# Fitting a helical minibinder to a charged, loop-rich site

The site on this target, a B3/B4 tRNA-binding domain-containing protein from Eubacteriales, posed a mixed chemical problem. Lysines and arginines lay among nonpolar side chains, a pair of glutamates and loops with exposed backbone. A binder had to cover the greasy surfaces without leaving buried charges or polar groups unpartnered.

Target sequence: MKYTVDQWVFDKNPGVRFGIIVGKGIKNSETTEEDSEILGKAELLLRSRIKPDNLKSHEDIEVYRNALLSVGINPNKFMNSVEAMSKRVVKGDSLPRINALVDRCNAIALTEVISLGGHDLRDIDEDLEVRITTDADKFLPFGEEDFEQVKAGELVFISGNKIQTRQWLWRQSELGKVRLDSTDVFFQLVGFEGDHGKKFNRAMRALENLISDRFEGSFETYEVNRTNRSIEF

Starting minibinder, 76 residues: RRKLTLAERRSIAQLGKRLAKAEEKYAKDDDDDDDDDDEFNEAQFAREDFIYAFGMTAKEFRKLAKKYAKEMEAAR

Modelled complex:
Amino acid sequence: MKYTVDQWVFDKNPGVRFGIIVGKGIKNSETTEEDSEILGKAELLLRSRIKPDNLKSHEDIEVYRNALLSVGINPNKFMNSVEAMSKRVVKGDSLPRINALVDRCNAIALTEVISLGGHDLRDIDEDLEVRITTDADKFLPFGEEDFEQVKAGELVFISGNKIQTRQWLWRQSELGKVRLDSTDVFFQLVGFEGDHGKKFNRAMRALENLISDRFEGSFETYEVNRTNRSIEF
Amino acid sequence: RRKLTLAERRSIAQLGKRLAKAEEKYAKDDDDDDDDDDEFNEAQFAREDFIYAFGMTAKEFRKLAKKYAKEMEAAR
């Protein structure tokens, strides 16, 4: 199966990095007390680092907002998921406990303030792309049974004509939802080179270790960037 | 699926109202008010969390939101 990012995404964001981890044989579970405590510590740490009034201007968030602007996405209207999650946490809320894999991935994302999404490969039967939509592309919203048509001209993460993530980093589809019985998961991290490179590398390593150590899975790791726009896995 | 608490029922009712208001605004497709965009995004992600955590459908969420909104109005 191939994963490709359209060239103009890199034309607009030369330093953007896509970290890909394909996990296999993952043994997910209900969230344990330990899993919940690890997420709780990540939530507390984030509250200590970022105040609600400073979230949008914080360097770890602003880099995503600038990347969205560069590709014509209004970051206020289509708030990226790491900003939305961080905002809820710094305002004093706890994230819901969903399942062990999701909760531990959220702990990594909050700790590093980084975009991290998981997509169950059972629902993905065509090549993956980050590209502009056509009128033939469609989206199945979370919890819905019926597809919605989308207008051409939207930047999306997509499998064939079935959108995985709207507006690049905004809302994920019901297709690819990580479930209790998920075993094979496509993980996508979006990060940046330079000053943000260390946190990207830490997040990638943390997810690799999580897959093997907590979930007894195997993984293959790839990077997609301006010099290598596609991988095959 | 476990039973929803009174607090969770209240949250579902409030999210339903916020989402309906925001859907009317986005249907106009002419507003760039950041405060309303933040409120809409928060409500959308919170609804997705309820759907995910409780294994419900979006249709079921909408039914519960309407039901609990009526119950909260009747209790005032």
């Amino acid at each position: 199966m191939k994963y490709t990012v359209d060239q103009w995404v890199f034309d607009k964001n030369p330093g953007v990095r896509f970290g890909i981890i394909v996990g296999k044989g993952i043994k997910n579970s209900e969230t344990t007390e330990e899993d919940s405590e690890i997420l709780g510590k990540a939530e507390l740490l984030l509250r200590s680092r970022i105040k609600p009034d400073n979230l949008k201007s914080h360097e770890d968030i602003e880099v995503y907002r600038n990347a969205l602007l560069s590709v014509g996405i209004n970051p206020n209207k289509f708030m990226n998921s790491v900003e939305a999650m961080s905002k809820r946490v710094v305002k004093g809320d706890s994230l819901p406990r969903i399942n062990a894999l999701v909760d531990r991935c959220n702990a990594i994302a909050l700790t590093e303030v980084i975009s991290l999404g998981g997509h169950d490969l059972r629902d993905i039967d065509e090549d993956l792309e980050v590209r502009i939509t056509t009128d033939a592309d469609k989206f199945l919203p979370f919890g819905e049974e019926d597809f919605e048509q989308v207008k051409a001209g939207e930047l999306v993460f997509i499998s064939g004509n079935k959108i995985q993530t709207r507006q690049w980093l905004w809302r994920q589809s019901e297709l690819g939802k990580v479930r209790l019985d998920s075993t094979d998961v496509f993980f996508q991290l979006v990060g940046f080179e330079g000053d943000h490179g260390k946190k990207f590398n830490r997040a990638m390593r943390a997810l690799e270790n999580l897959i093997s150590d907590r979930f007894e899975g195997s993984f293959e790791t790839y990077e997609v960037n301006r010099t290598n726009r596609s991988i095959e896995f | 699926r476990r039973k929803l608490t009174l607090a969770e029922r209240r949250s579902i009712a409030q999210l339903g109202k916020r989402l309906a208001k925001a859907e009317e605004k986005y249907a106009k497709d002419d507003d760039d008010d950041d405060d309303d965009d933040d409120e809409f995004n928060e409500a959308q992600f919170a609804r997705e969390d309820f759907i995910y955590a409780f294994g419900m459908t979006a249709k079921e969420f909408r039914k519960l939101a309407k039901k609990y909104a009526k119950e909260m109005e009747a209790a005032r």

All structures and binding outcomes here were predicted by computer, not measured. A script chose the mutations, and each mutant was built on and compared with the best design so far, called the incumbent.

## 1. D37E

Binder D37, on helix 2, rested against target N76 and K77. Lengthening it to glutamate left predicted binding about the same, and the starting design remained the incumbent. E37 met the same residues, so the extra methylene apparently found nothing new.

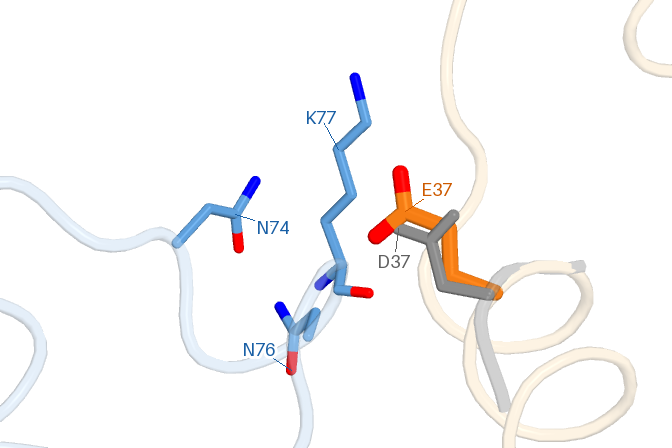
D37E beside target N74, N76 and K77, with the old side chain in gray, the new one in orange and target residues in blue. The close-ups each come from a single predicted structure, whose polar contacts are dashed; the text follows the consensus of the predictions, so the two can differ.

## 2. D37N and F45L

Both mutations fell on helix 2, where D37 touched target N76 and K77, and F45 lay against target S81, A84 and W170. The mutant was a poorer predicted binder and was dropped. N37 kept its neighbors, but L45 only grazed target A84 and R88, and binder N41 lost its packing against target M79. Uncompensated loss of contact at position 45 seemed the likelier cause.

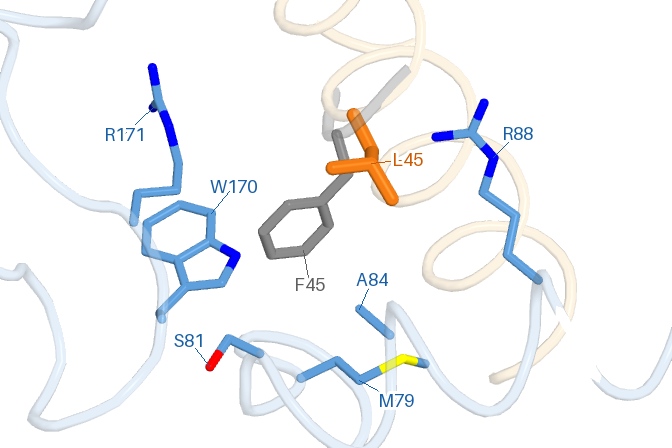
F45L among target M79, S81, A84, R88, W170 and R171.

## 3. R62W

On helix 3, R62 formed a salt bridge with target E144. Tryptophan was predicted neither to stabilize nor to destabilize the complex, so the incumbent stood. W62 found no lasting partner, while binder D38 and E42 gained contact with target M79 and R88, respectively. The bridge appeared dispensable, as exposed ion pairs often are.

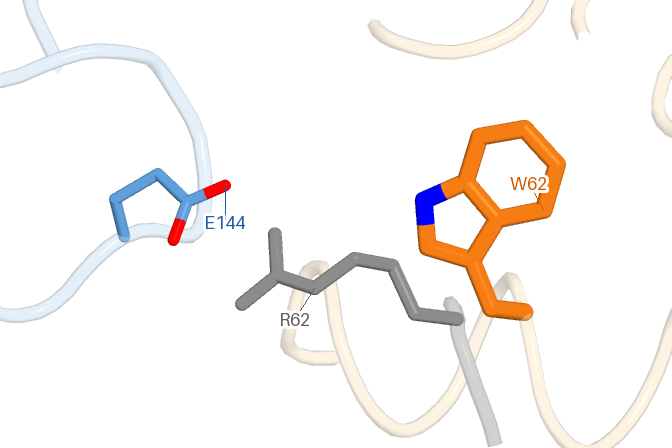
R62W with target E144.

## 4. F40I and A53G

These helix 2 residues were peripheral: F40 brushed target W170, and A53 brushed target R97. Predicted binding hardly moved, and neither mutation was kept. I40 made no stable contact and G53 only skimmed target R97 and I98, suggesting there had been little to lose.

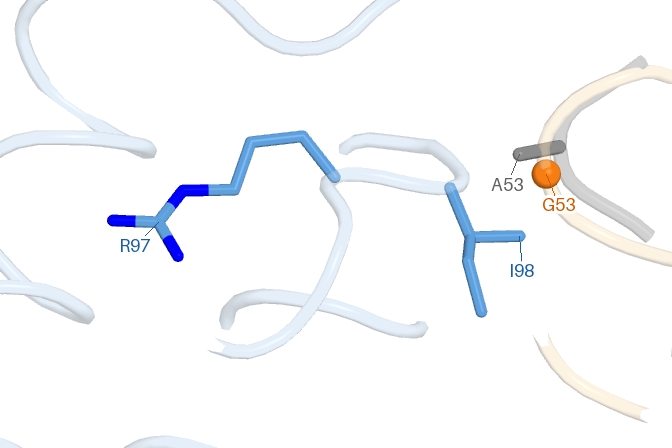
A53G near target R97 and I98.

## 5. E48Y and R62I

E48 on helix 2 leaned on target F142 and paired with target R171, while R62 paired with target E144. Together the mutations were predicted to destabilize the complex and were discarded. Y48 still touched both partners, but a hydrogen bond replaced its salt bridge, and I62 made no sustained contact. Since R62W had been tolerated, the lost charge at position 48 was the stronger suspect, though it was not tested alone.

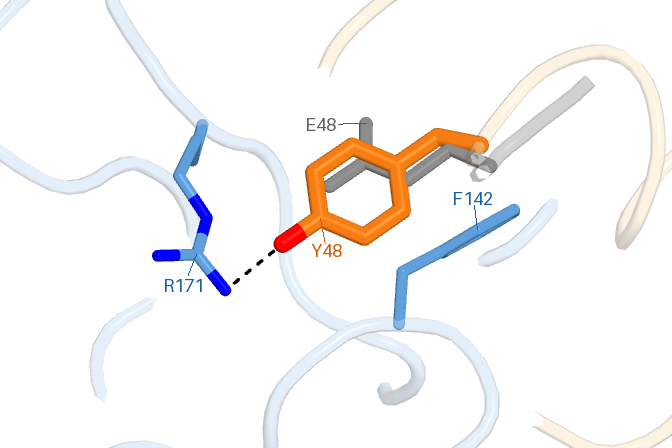
E48Y with target F142 and R171.

## 6. Y26M and D38N

Y26 on helix 1 lay against target K77, and D38 on helix 2 formed salt bridges with target K56 and K87. This mutant was a comparable predicted binder and did not replace the incumbent. M26 lost steady contact, and N38 gave up both bridges while settling against target M79. The contacts did not explain why these losses cost so little.

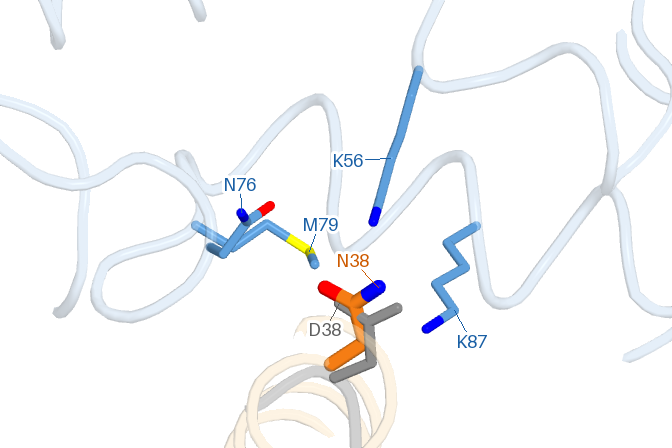
D38N among target K56, N76, M79 and K87.

## 7. D29Y and N41M

D29, in a binder loop, had no regular partner. N41 on helix 2 touched target M79 and hydrogen-bonded to target W170 and the backbone of N76 and K77. The result was a poorer predicted binder, which was set aside. Y29 scarcely reached target K77, M41 merely rested on W170, and binder D34, D38 and F45 each lost an interaction. Methionine cannot reproduce an amide's hydrogen bonds, which probably mattered, although D29Y could have contributed.

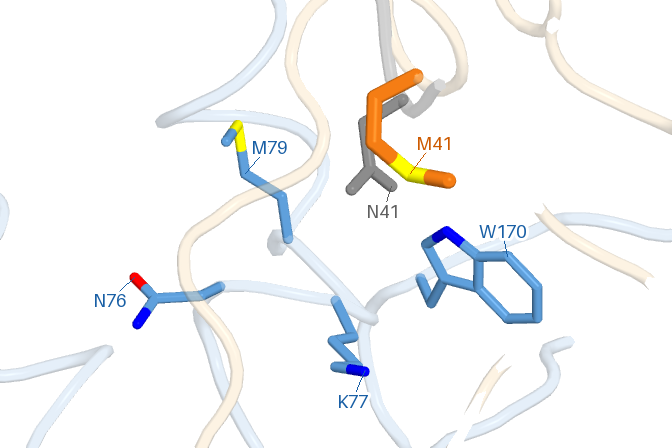
N41M with target N76, K77, M79 and W170.

## 8. D37N

The aspartate against target N76 and K77 became asparagine, this time alone. The mutation was predicted to stabilize the complex, and the mutant became the incumbent. N37 kept the same partners, but its surroundings shifted. Binder Y26 gained a hydrogen bond to the target K77 backbone, binder D38 met target M79, and binder N41 moved a backbone hydrogen bond from target N76 to M79. The neutral amide may have let the binder sit better along this loop. The result also implicated F45L in mutant 2.

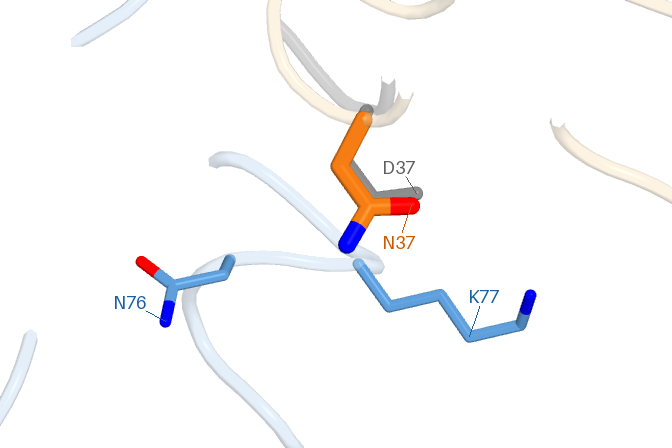
D37N beside target N76 and K77.

## 9. D31N and E42D

Binder loop residue D31 lightly touched target N74 and K77, while E42 on helix 2 formed salt bridges with target K87 and K91. Predicted stability was essentially unchanged, and the incumbent stayed. N31 remained marginal, and the shorter D42 paired only with K87. Binder N41 also lost its hydrogen bond to target M79, without evident cost in this combination.

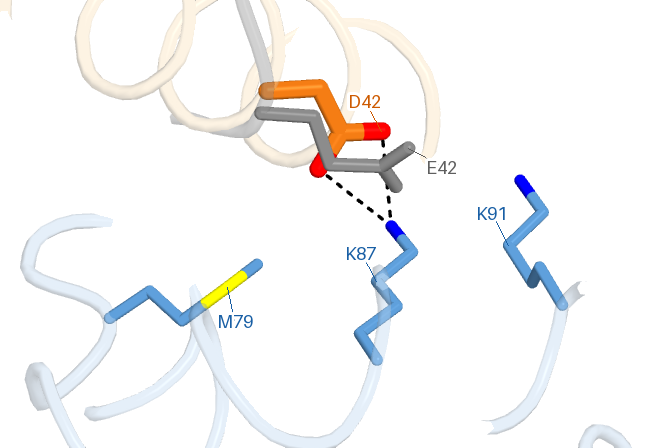
E42D with target M79, K87 and K91.

## 10. Y26F

In the incumbent, Y26 lay against target K77 and hydrogen-bonded to it through both backbone and side chain. Removing the hydroxyl gave neither a better nor a poorer predicted binder, so tyrosine stayed. F26 kept its backbone bond and added contact with target F78 and W170, perhaps offsetting the lost polar interaction.

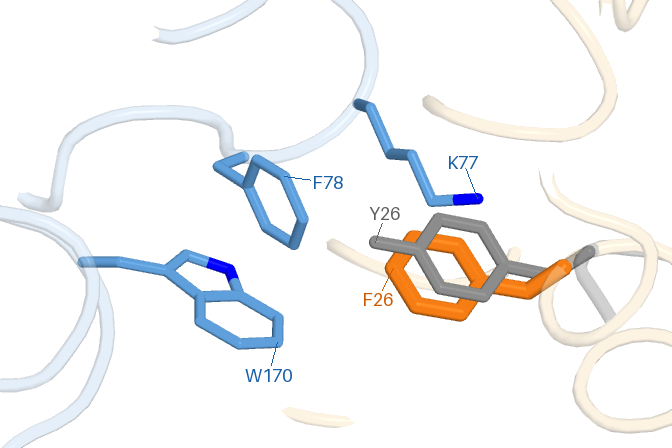
Y26F with target K77, F78 and W170.

## 11. D38M and A53R

Binder D38 paired with target K56 and K87 and touched M79, while binder A53 skirted target P96, R97 and I98. The pair was predicted to destabilize the complex and was not kept. M38 replaced the salt bridges with packing, and R53 made only glancing contacts. D38N had shed those bridges harmlessly in mutant 6, so methionine's bulk or a new positive charge near target R97 may have mattered more.

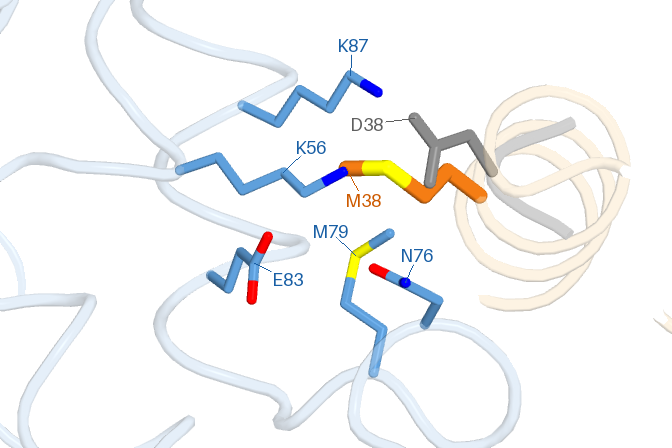
D38M among target K56, N76, M79, E83 and K87.

## 12. Y26L and A58Y

Binder Y26 held target K77. On helix 3, A58 nestled against target G143 and E144, sharing a backbone hydrogen bond with G143. A poorer predicted binder resulted, and the incumbent was retained. L26 disengaged, while Y58 kept the backbone bond but no longer packed against G143. Binder N41 and R62 lost their bonds to target M79 and E144, respectively. Because Y26M had also disengaged without evident harm, crowding at position 58 was plausible but unproven.

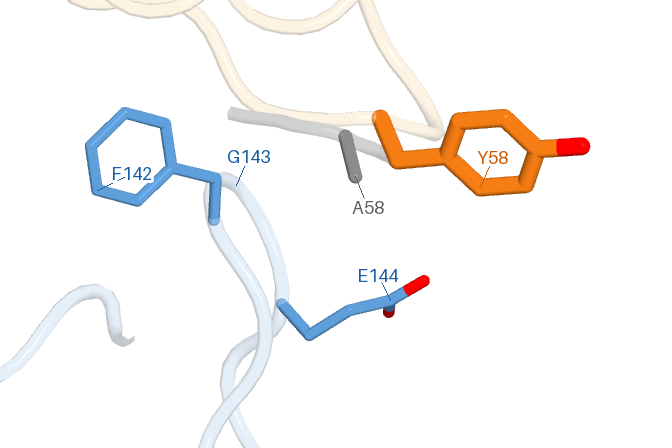
A58Y beside target F142, G143 and E144.

## 13. F50Y and Y52H

Late in helix 2, F50 had no persistent contact. Y52 lay among target I98, V102, F142, K177 and V178, hydrogen-bonding to the V178 backbone. This mutant was a better predicted binder and became the incumbent, carrying D37N with it. Y50 now rested on target P96, and H52 kept the backbone bond while packing against only I98, F142 and K177. Binder R2, E42 and F45 gained contacts with target R97, R88 and R171, respectively, while helix 3 lost some. The smaller ring or the new proline contact may have improved the seating, but neither mutation was isolated.

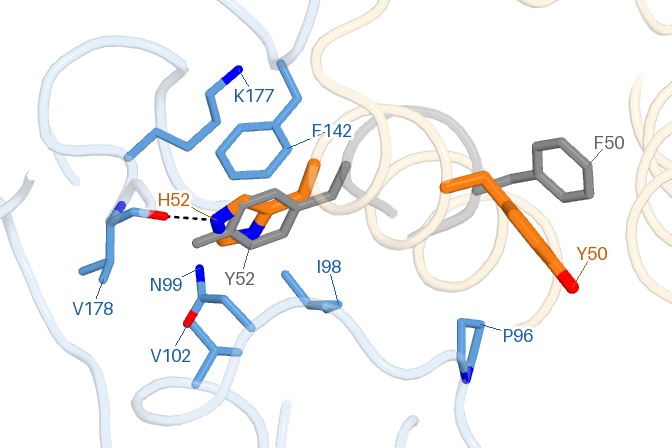
Y52H and F50Y with target P96, I98, V102, F142, K177 and V178.

## 14. A22S and F45N

A22 on helix 1 had no steady partner, whereas binder F45 covered target S81, A84, W170 and R171. Predicted binding stayed about level, and the mutations were not adopted. S22 remained unengaged, while N45 touched target A84 and R88 and hydrogen-bonded to R88. That bond, unavailable to a leucine side chain, may have compensated for the missing ring.

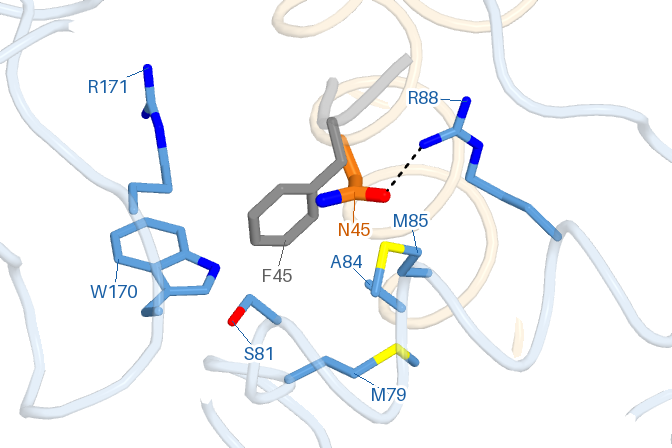
F45N among target S81, A84, R88, W170 and R171.

## 15. D36V

D36 on helix 2 made no lasting target contact. With valine there, the mutant was an equivalent predicted binder, leaving the incumbent in place. V36 was also unengaged, which probably explained the indifference. Target E144 exchanged its salt bridge with binder R47 for one with R62.

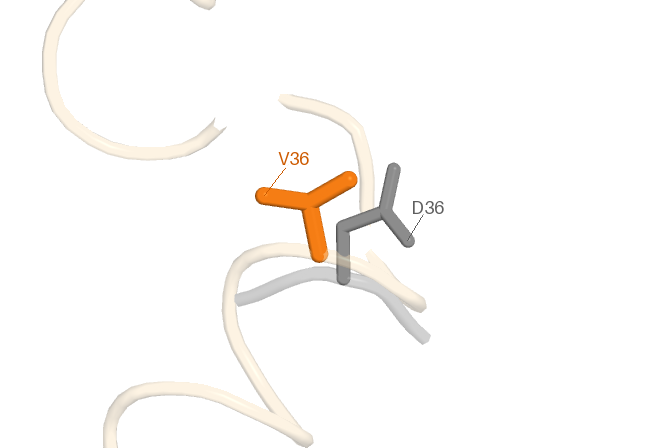
D36V, with no target residue close enough to be drawn.

## 16. E42D

Binder E42 now lay against target K87 and R88 and formed salt bridges with K87 and K91. Shortening it was predicted to destabilize the complex, so glutamate stayed. D42 kept both bridges but lost the R88 contact, and binder N41 again lost its hydrogen bond to target M79. The R88 contact had been absent from the incumbent used for mutant 9, which might explain the different outcome, although that mutant also carried D31N.

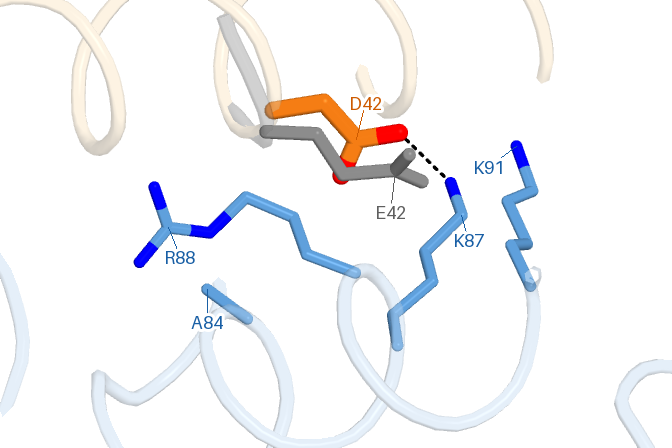
E42D with target A84, K87, R88 and K91.

## The final design and what the predictions favored

The best design was mutant 13, carrying D37N, F50Y and Y52H. It was a far better predicted binder than the start, and its interface was modelled with confidence.

Final sequence: RRKLTLAERRSIAQLGKRLAKAEEKYAKDDDDDDDDNDEFNEAQFAREDYIHAFGMTAKEFRKLAKKYAKEMEAAR

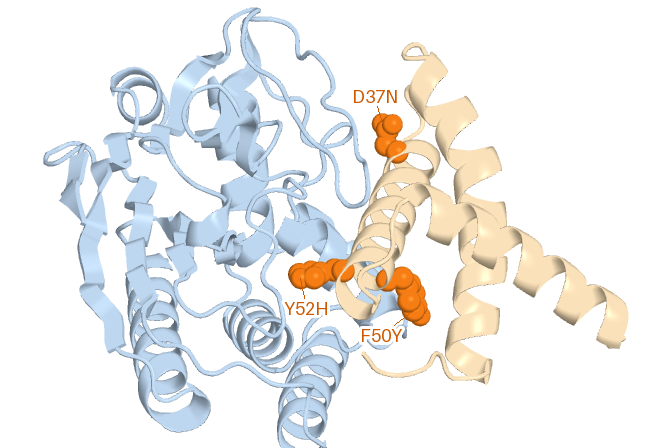
The final complex, with the target in pale blue, the binder in pale orange and the side chains changed by D37N, F50Y and Y52H as orange spheres.

The predictions favored an interface carried by binder helix 2. Along the target loop from N76 to M79, they preferred neutral amides at binder positions 37 and 41, the latter hydrogen-bonding to exposed backbone. Glutamates at binder positions 42 and 48 suited target K87, K91 and R171, while the unmutated binder D49 paired with target R88. Tyrosine at 50 and histidine at 52 were favored as a pair against target P96, I98, F142 and the V178 backbone. Binder position 45 accepted either a broadly packing phenylalanine or a hydrogen-bonding asparagine, and positions 36, 40 and 62 appeared tolerant.

The predictions argued against leucine at 45 and, in the final setting, aspartate at 42. With less certainty, because the mutations came in pairs, they also disfavored removing the amide at 41 or the charge at 48, placing a bulky ring at 58, and combining methionine at 38 with arginine at 53.